Side-chain replacements in a minibinder against an anti-sigma factor antagonist

The target was an anti-sigma factor antagonist from the Terrabacteria group.

Target sequence: MNSSIRVIEPSGLFDSTQAPKFCHDIEQLLNNKVVTIVVDFKDVTFMDSSGLGALVQSLKITRATGVKLLLCSFNDQLKMLFELTGMDQVFEIFSGREELEQKIDPFSPNSD

Starting binder sequence: SKKKIIDFLKKILKKVIDYFLKEEEGGEESEEDRELRAEIVSIFEEQIDKVELSDDTKKYIKFVKEVMKEFKKRNQ

Here is the predicted structure of the unmutated complex.
């Protein structure tokens, strides 16, 4: 089942206008037997408290079902927001898709 | 200016907890959810304490000022 990993790519302002759709997309993915959800923020320019709230709600839901939620590709504003709030201690955050795929690639760490 | 950072952190925490508690499905909070909520609150409280107790908060002050400028631009 190669579709156990799903990627969401939000864009622009990750704020109260995007939060409901993002949470809905997470719930739809959870109905489809995913194992890992990746949120790639490469096209997001800014996140506010509503965006952070939507991510926290998503973490709550994914943990309840045993699904991993991975974040990547933060710009400087997102990095600072997470450092200031300490949410970098709560989420698994990667620099980009390459680092993340190395970690979850089924061929990488078992090659010795 | 420490007060501004602390007020900003408190506003974020309130919004995050509002989203955490928005779950409408039965309104029940599992043990796992309660533990996650407590962890998040504890981390925010630690960050607030760091701001109050640290002499080296200049990085966070700069960041909060930049974020507040951006919010004002977006709300004009």
């Amino acid at each position: 089942m190669n579709s156990s990993i799903r990627v969401i790519e939000p864009s622009g302002l990750f704020d109260s206008t995007q939060a409901p759709k993002f949470c809905h997309d997470i719930e739809q993915l959870l109905n489809n037997k995913v194992v890992t959800i990746v949120v790639d923020f490469k096209d997001v320019t800014f996140m506010d408290s509503s965006g952070l709230g939507a991510l926290v709600q998503s973490l709550k839901i994914t943990r309840a079902t045993g699904v991993k939620l991975l974040l990547c590709s933060f710009n400087d504003q997102l990095k600072m927001l997470f450092e200031l709030t300490g949410m970098d201690q709560v989420f698994e955050i990667f620099s980009g898709r390459e680092e993340l795929e190395q970690k979850i690639d089924p061929f990488s760490p078992n090659s010795d | 200016s420490k007060k501004k950072i602390i007020d900003f952190l408190k506003k974020i925490l309130k919004k995050v907890i509002d989203y955490f508690l928005k779950e409408e499905e039965g309104g029940e909070e599992s043990e796992e959810d309660r533990e996650l909520r407590a962890e998040i609150v504890s981390i925010f409280e630690e960050q607030i304490d760091k701001v109050e107790l640290s002499d080296d908060t200049k990085k966070y002050i700069k960041f909060v000022k930049e974020v507040m400028k951006e919010f004002k631009k977006r709300n004009q």

Every structure and every effect on binding described here was predicted by computer, and none was measured.

(1) The first mutant carried two replacements in the binder's first helix, L9F and K15I. In silico it badly underperformed the starting design, which remained our baseline, meaning the best design so far. L9 had rested against the target's L84 and T85, and K15 against the target's S49. The mutant could not be placed reliably on the target, so there were no new contacts to inspect, and this result alone could not tell us which replacement did the harm.

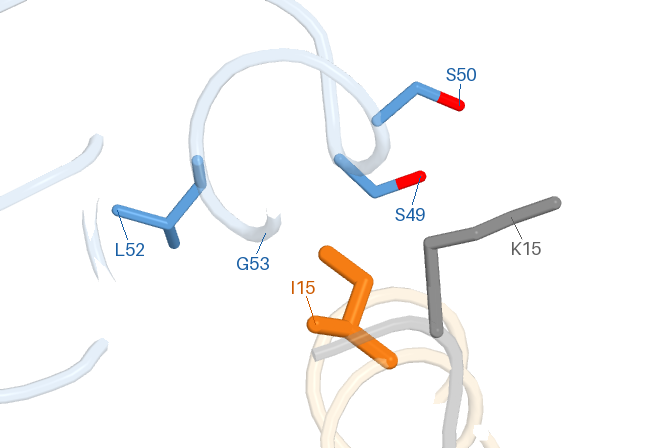
K15I is shown near the target's S49, S50, L52 and G53, with the old side chain in gray, the new one in orange and target residues in blue. In every panel, a dashed line is a polar contact in that particular model; the description keeps to bonds found in a majority of the models.

(2) Next came Y19D, farther along the same helix. It was expected to reduce affinity sharply and was dropped. The tyrosine had lain across the target's A19, S50, G53 and A54, small residues that leave room for a broad ring. With aspartate, no dependable binding arrangement emerged. A short, charged side chain probably could not cover that patch, and would have been costly to bury there.

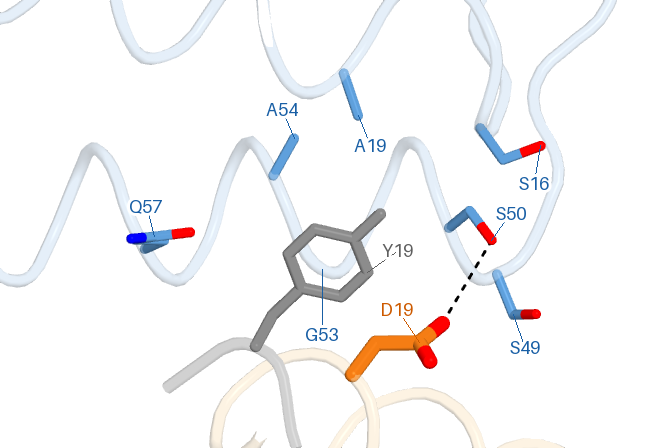
Y19D is shown with target residues including A19, S50, G53 and A54.

(3) In the binder's second helix, D33K reversed a charge. This mutant underperformed by a wide margin in silico, so the baseline stood. D33 had sat against the target's K60, and with lysine in its place the binder's position became uncertain. The natural inference was that two neighboring positive charges repelled each other.

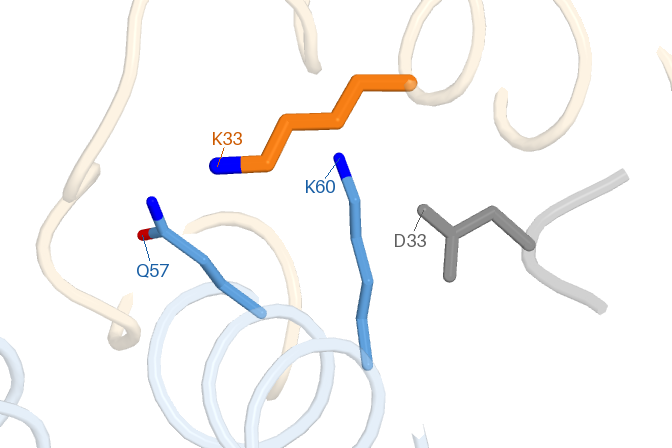
D33K appears beside the target's Q57 and K60, with the mutant laid onto the earlier design's pose.

(4) V64Y, in the binder's third helix, outperformed the starting design in silico and became the baseline. The valine had only grazed the target's L84, whereas the tyrosine reached the target's F46 and D48 and formed a hydrogen bond to the backbone of its S49. A long aromatic side chain with a polar tip seemed well suited to that stretch.

Contacts shifted elsewhere too. The binder's E39 gained a salt bridge to target R63, its T57 met target L84, and its Y60 gained a hydrogen bond to the backbone of target Q77. Meanwhile the binder's F8 and Q47 left target L84, and its K59 lost a salt bridge to target E83. Some of the benefit may therefore have come from how the binder resettled.

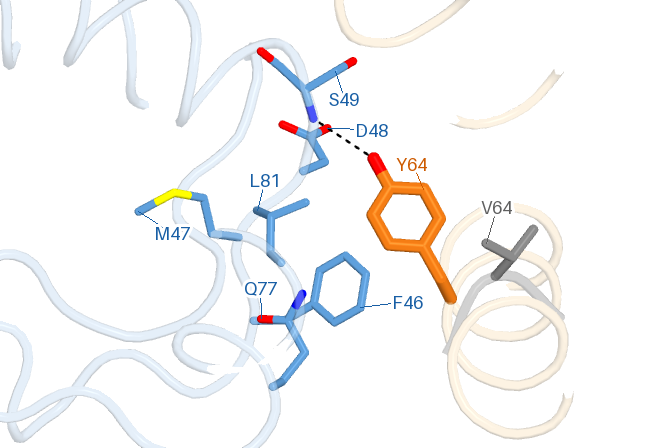
V64Y is shown with target residues including F46, D48 and S49, with the old binder laid onto the new pose.

(5) L9H in the first helix was paired with Y60W in the third. Together they were expected to reduce affinity greatly, and neither was kept. L9 had touched the target's L84 and T85. Y60 had nestled among the target's Q77, M80, L81 and L84, hydrogen bonding to both the side chain and the backbone of Q77. The mutant gave no trustworthy complex, and either replacement could have been responsible: histidine brought polarity to a largely hydrophobic contact, while tryptophan added bulk and removed the tyrosine hydroxyl.

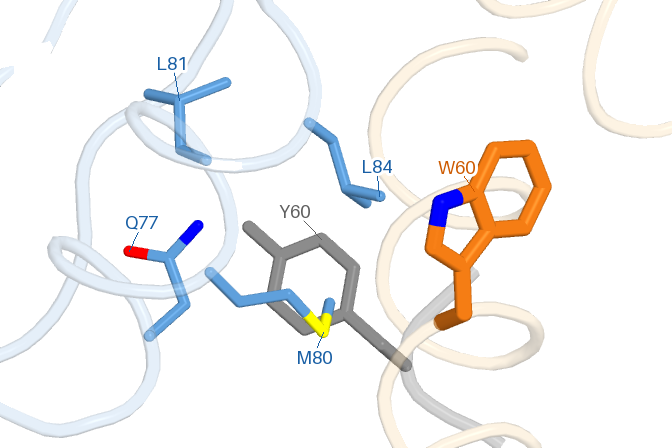
Y60W is shown among the target's Q77, M80, L81 and L84.

(6) E23T in the first helix was paired with F71I in the third. This mutant outperformed the baseline in silico, and both replacements were carried forward with V64Y. E23 had made a hydrogen bond to the target's Q57, but it also lay near the target's E27, another negative charge. The threonine fitted against the target's Q57 and I61 and hydrogen bonded to its K60. At binder position 71, isoleucine kept the phenylalanine's contact with target L13 and added target F46. Relief of charge repulsion and closer hydrophobic packing were both plausible reasons, but we could not divide the credit.

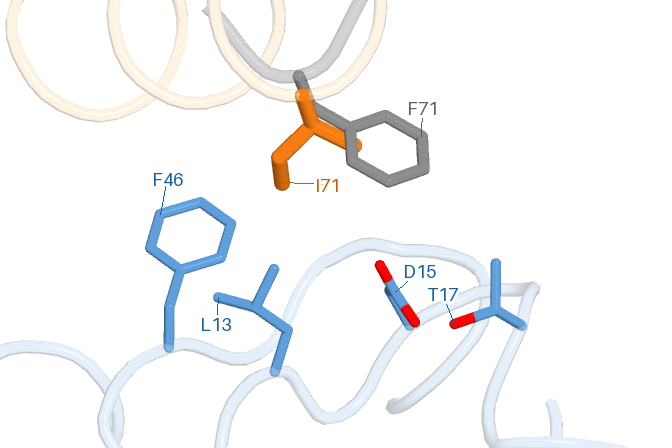
F71I is shown with the target's L13, D15, T17 and F46.

(7) R74A, near the end of the third helix, was expected to leave affinity about the same, and the baseline was retained. Neither the baseline's arginine nor the new alanine made a lasting contact with the target, so there was presumably little to lose by shortening this side chain.

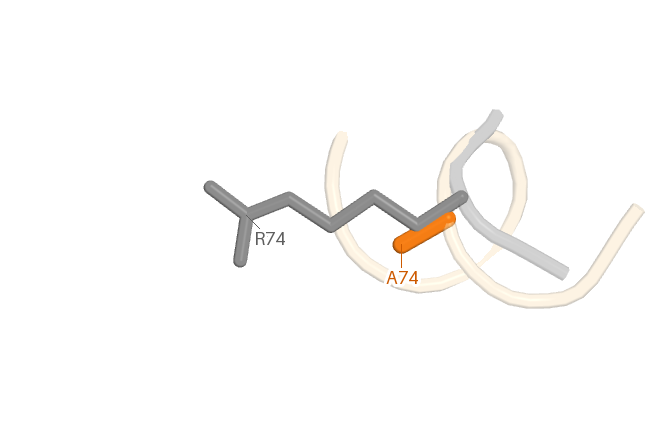
R74A is shown with no target residue close enough to be drawn.

(8) The next mutant combined F20I in the first helix with L36F in the second. It roughly matched the baseline in silico and was not adopted. Isoleucine preserved F20's contacts with the target's V56 and K60, including a backbone hydrogen bond to K60. Phenylalanine preserved L36's contacts with the target's L59, K60 and R63 and also reached its V56, while the binder's I43 lost touch with target Q89. With one side chain shrinking and another growing over the same surface, the two may have compensated for each other.

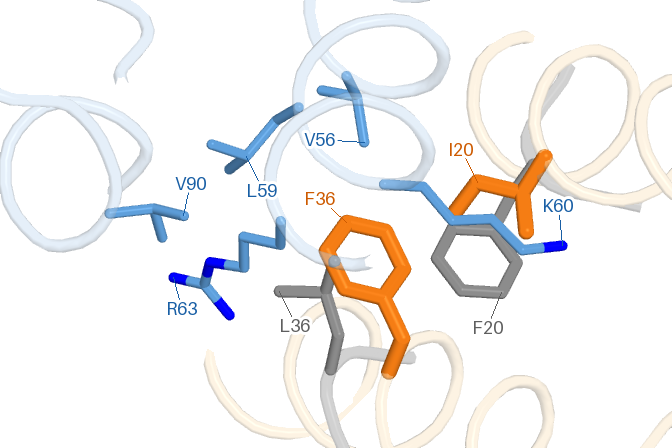
L36F and F20I are shown with the target's V56, L59, K60, R63 and V90.

(9) K15I then returned on its own. Little change in affinity was expected, and the baseline kept its lysine. Both side chains leaned on the target's S49, so that contact apparently needed no charge. This pointed to L9F as the likelier source of trouble in the first mutant, although the baseline had changed in between and L9F was never tried alone.

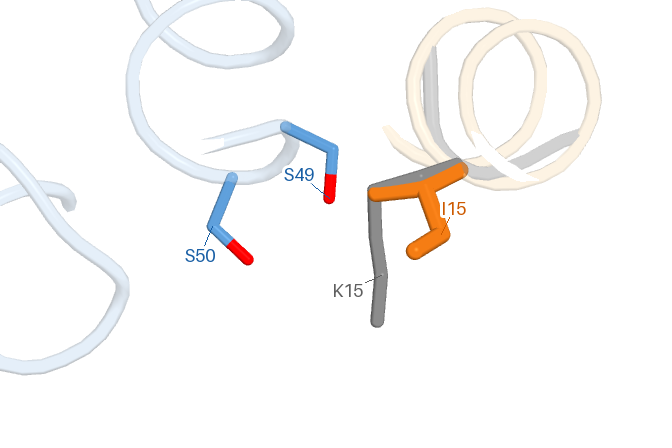
K15I is shown next to the target's S49 and S50.

(10) With E39L, in the second helix, the binder performed on a par with the baseline in silico, and the replacement was set aside. In this baseline the glutamate only brushed the target's R63, Q89 and V90, and the leucine found no consistent partner. The salt bridge to R63 that we saw earlier thus seemed dispensable.

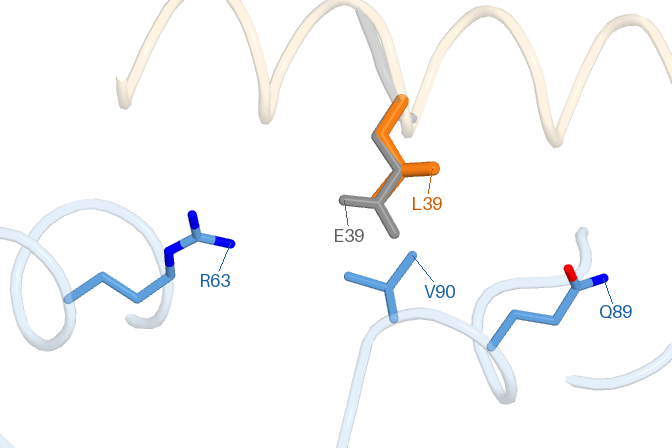
E39L is shown with the target's R63, Q89 and V90.

(11) E32M, early in the second helix, was expected to make little difference to affinity and was not carried forward. The glutamate had just skimmed the target's R63 and A64, whereas the methionine settled against that R63. Here a fuller contact brought no evident advantage, and the contacts did not explain why.

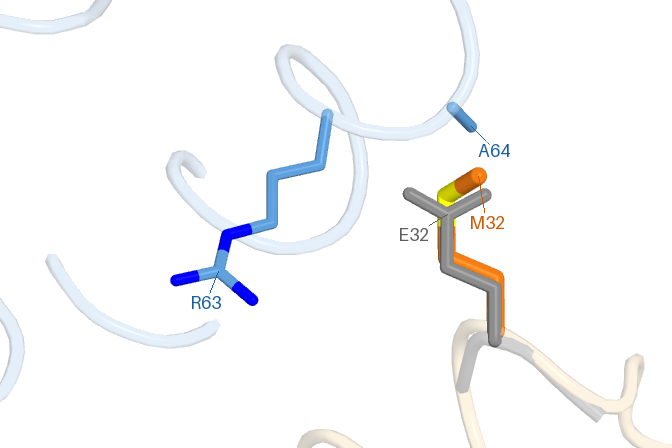
E32M is shown beside the target's R63 and A64.

(12) T23S removed a methyl group at the end of the first helix. The mutant ran about level with the baseline in silico, so threonine stayed. Serine gave up the contact with the target's I61, but still touched its Q57 and hydrogen bonded to its K60. The methyl group therefore appeared to matter little, and either small, neutral hydroxyl side chain served.

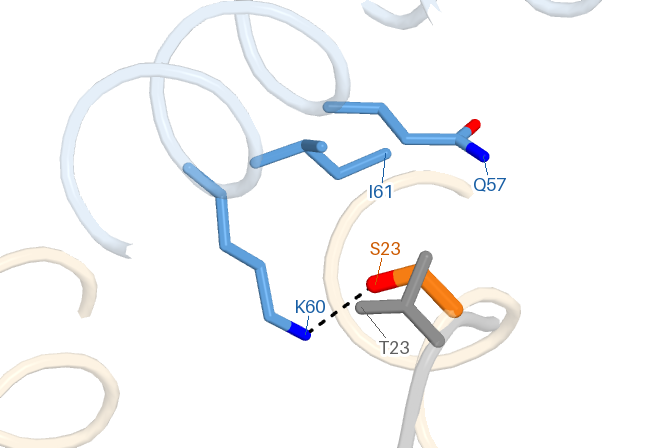
T23S is shown with the target's Q57, K60 and I61.

(13) D33N neutralized a charge in the second helix. Affinity was expected to hold roughly steady, and the baseline stayed in place. Asparagine lay against the target's K60 just as aspartate had. Taken with D33K, this suggested that the position could do without a negative charge but could not accept a long, positive side chain facing the target's lysine.

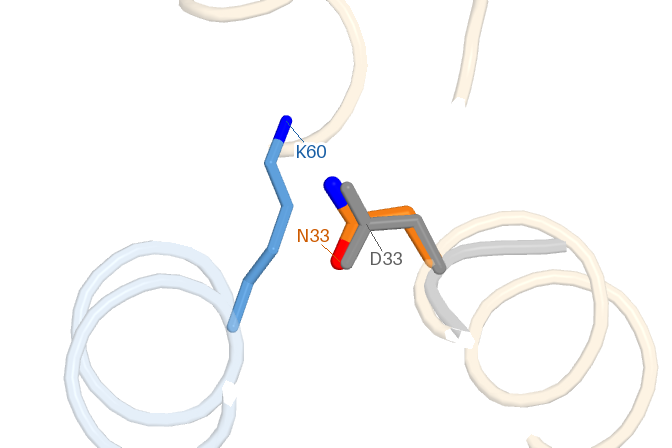
D33N is shown next to the target's K60.

(14) Y64L, in the third helix, underperformed in silico, and the tyrosine was retained. Leucine made no stable contact with the target, forfeiting the packing against target F46 and D48 and the hydrogen bond to the S49 backbone. The surroundings partly reverted: the binder's F8, joined by I5, met target L84, and its K59 recovered the salt bridge to target E83. The binder's T57 left target L84, and its Y60 lost its hydrogen bonds to target Q77. Since neither valine nor leucine equaled tyrosine, hydrophobicity alone seemed insufficient, though we could not separate the ring's role from the hydroxyl's.

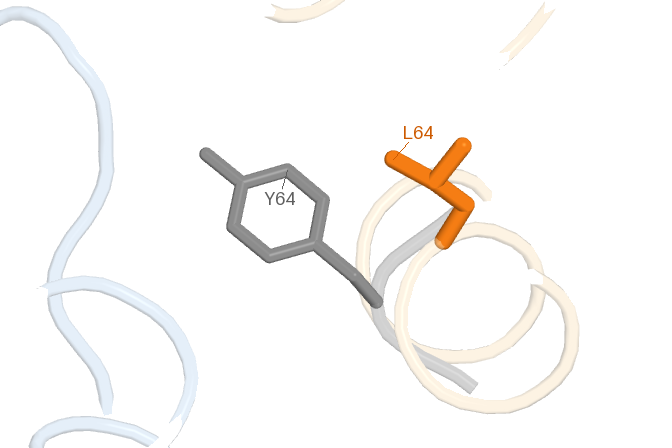
Y64L is shown with the old binder laid onto the new pose and no target residue close enough to be drawn.

(15) I12T in the first helix came with V67L in the third. The pair was expected to reduce affinity steeply and was discarded. I12 had spanned the target's S49 and T85, but threonine reached only S49. Leucine at binder position 67 touched target F46, as valine had. Elsewhere, the binder's F8 gained target L81 and L84, and its K59 formed the salt bridge to target E83, while its T57 lost target L84 and its Y60 lost the hydrogen bonds to target Q77. The smaller, more polar threonine was the more obvious suspect, but V67L could not be cleared.

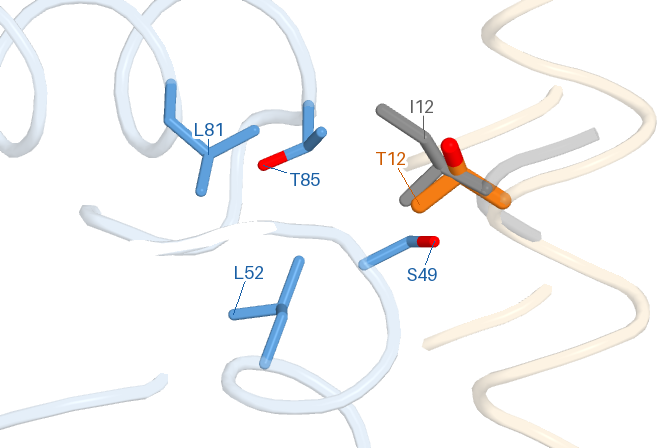
I12T is shown among the target's S49, L52, L81 and T85.

(16) L36Q, in the second helix, underperformed severely in silico, leaving the baseline unchanged. The leucine had fitted against the target's L59, K60 and R63, and with glutamine no reliable complex was predicted. Lysine and arginine have charged tips, but their hydrocarbon stems can form a hydrophobic surface with a neighboring leucine. That may be why phenylalanine had been tolerated here, at least alongside F20I, while a polar amide was not.

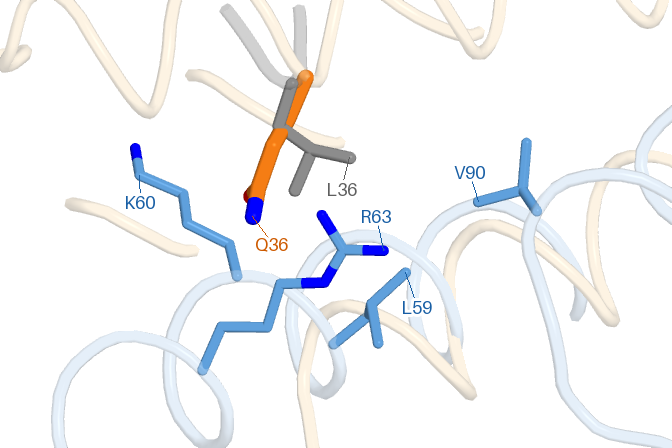
L36Q appears with the target's L59, K60, R63 and V90, with the mutant laid onto the earlier design's pose.

(17) I12H, in the first helix, was expected to reduce affinity by a large margin and was not kept. Isoleucine had contacted the target's S49 and T85, whereas histidine held no persistent contact, and the binder's I40 also came away from target V56. A polar ring probably fitted poorly in a space suited to a branched hydrophobic side chain, a reading consistent with the mutant that contained I12T.

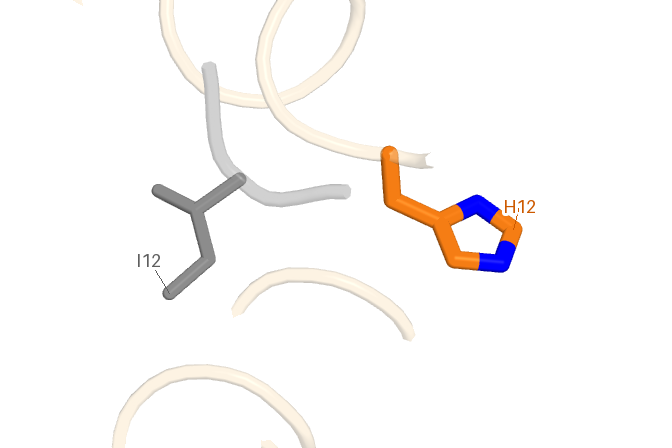
I12H is shown with the old binder laid onto the new pose and no target residue near enough to be drawn.

The best design overall was the sixth mutant, carrying E23T, V64Y and F71I. It far outperformed the starting design in silico, and its interface was predicted with confidence.

Final binder sequence: SKKKIIDFLKKILKKVIDYFLKTEEGGEESEEDRELRAEIVSIFEEQIDKVELSDDTKKYIKFYKEVMKEIKKRNQ

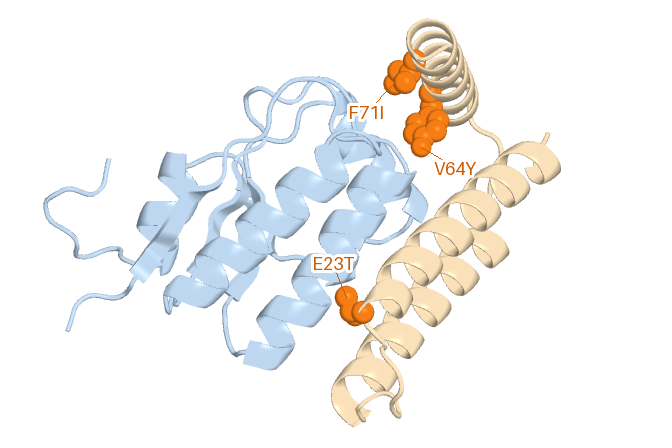
The whole final complex is shown with the target in pale blue, the binder in pale orange and the side chains that differ from the start as orange spheres.

So what did this target want from a binder? The predictions favored hydrophobic side chains at binder positions 9, 12 and 36: leucine against the target's L84 and T85, isoleucine between its S49 and T85, and leucine, or perhaps phenylalanine, along its L59, K60 and R63. They favored tyrosine at binder position 19, covering the small residues around target G53, and at position 64, reaching target F46, D48 and the S49 backbone. A small hydroxyl side chain at binder position 23 together with isoleucine at 71 also helped. The binder's Y60 supplied packing and hydrogen bonds around target Q77 but was never replaced alone, and its V16, I40, I43 and F44 made hydrophobic contacts that went untested.

The predictions were largely indifferent to the single replacements tried at binder positions 15, 32, 39 and 74. They argued against polar or charged replacements at 12, 19 and 36, against a smaller aliphatic side chain at 64 and, less certainly, against rings at 9. At binder position 33, facing the target's K60, they favored aspartate or asparagine over a positively charged lysine.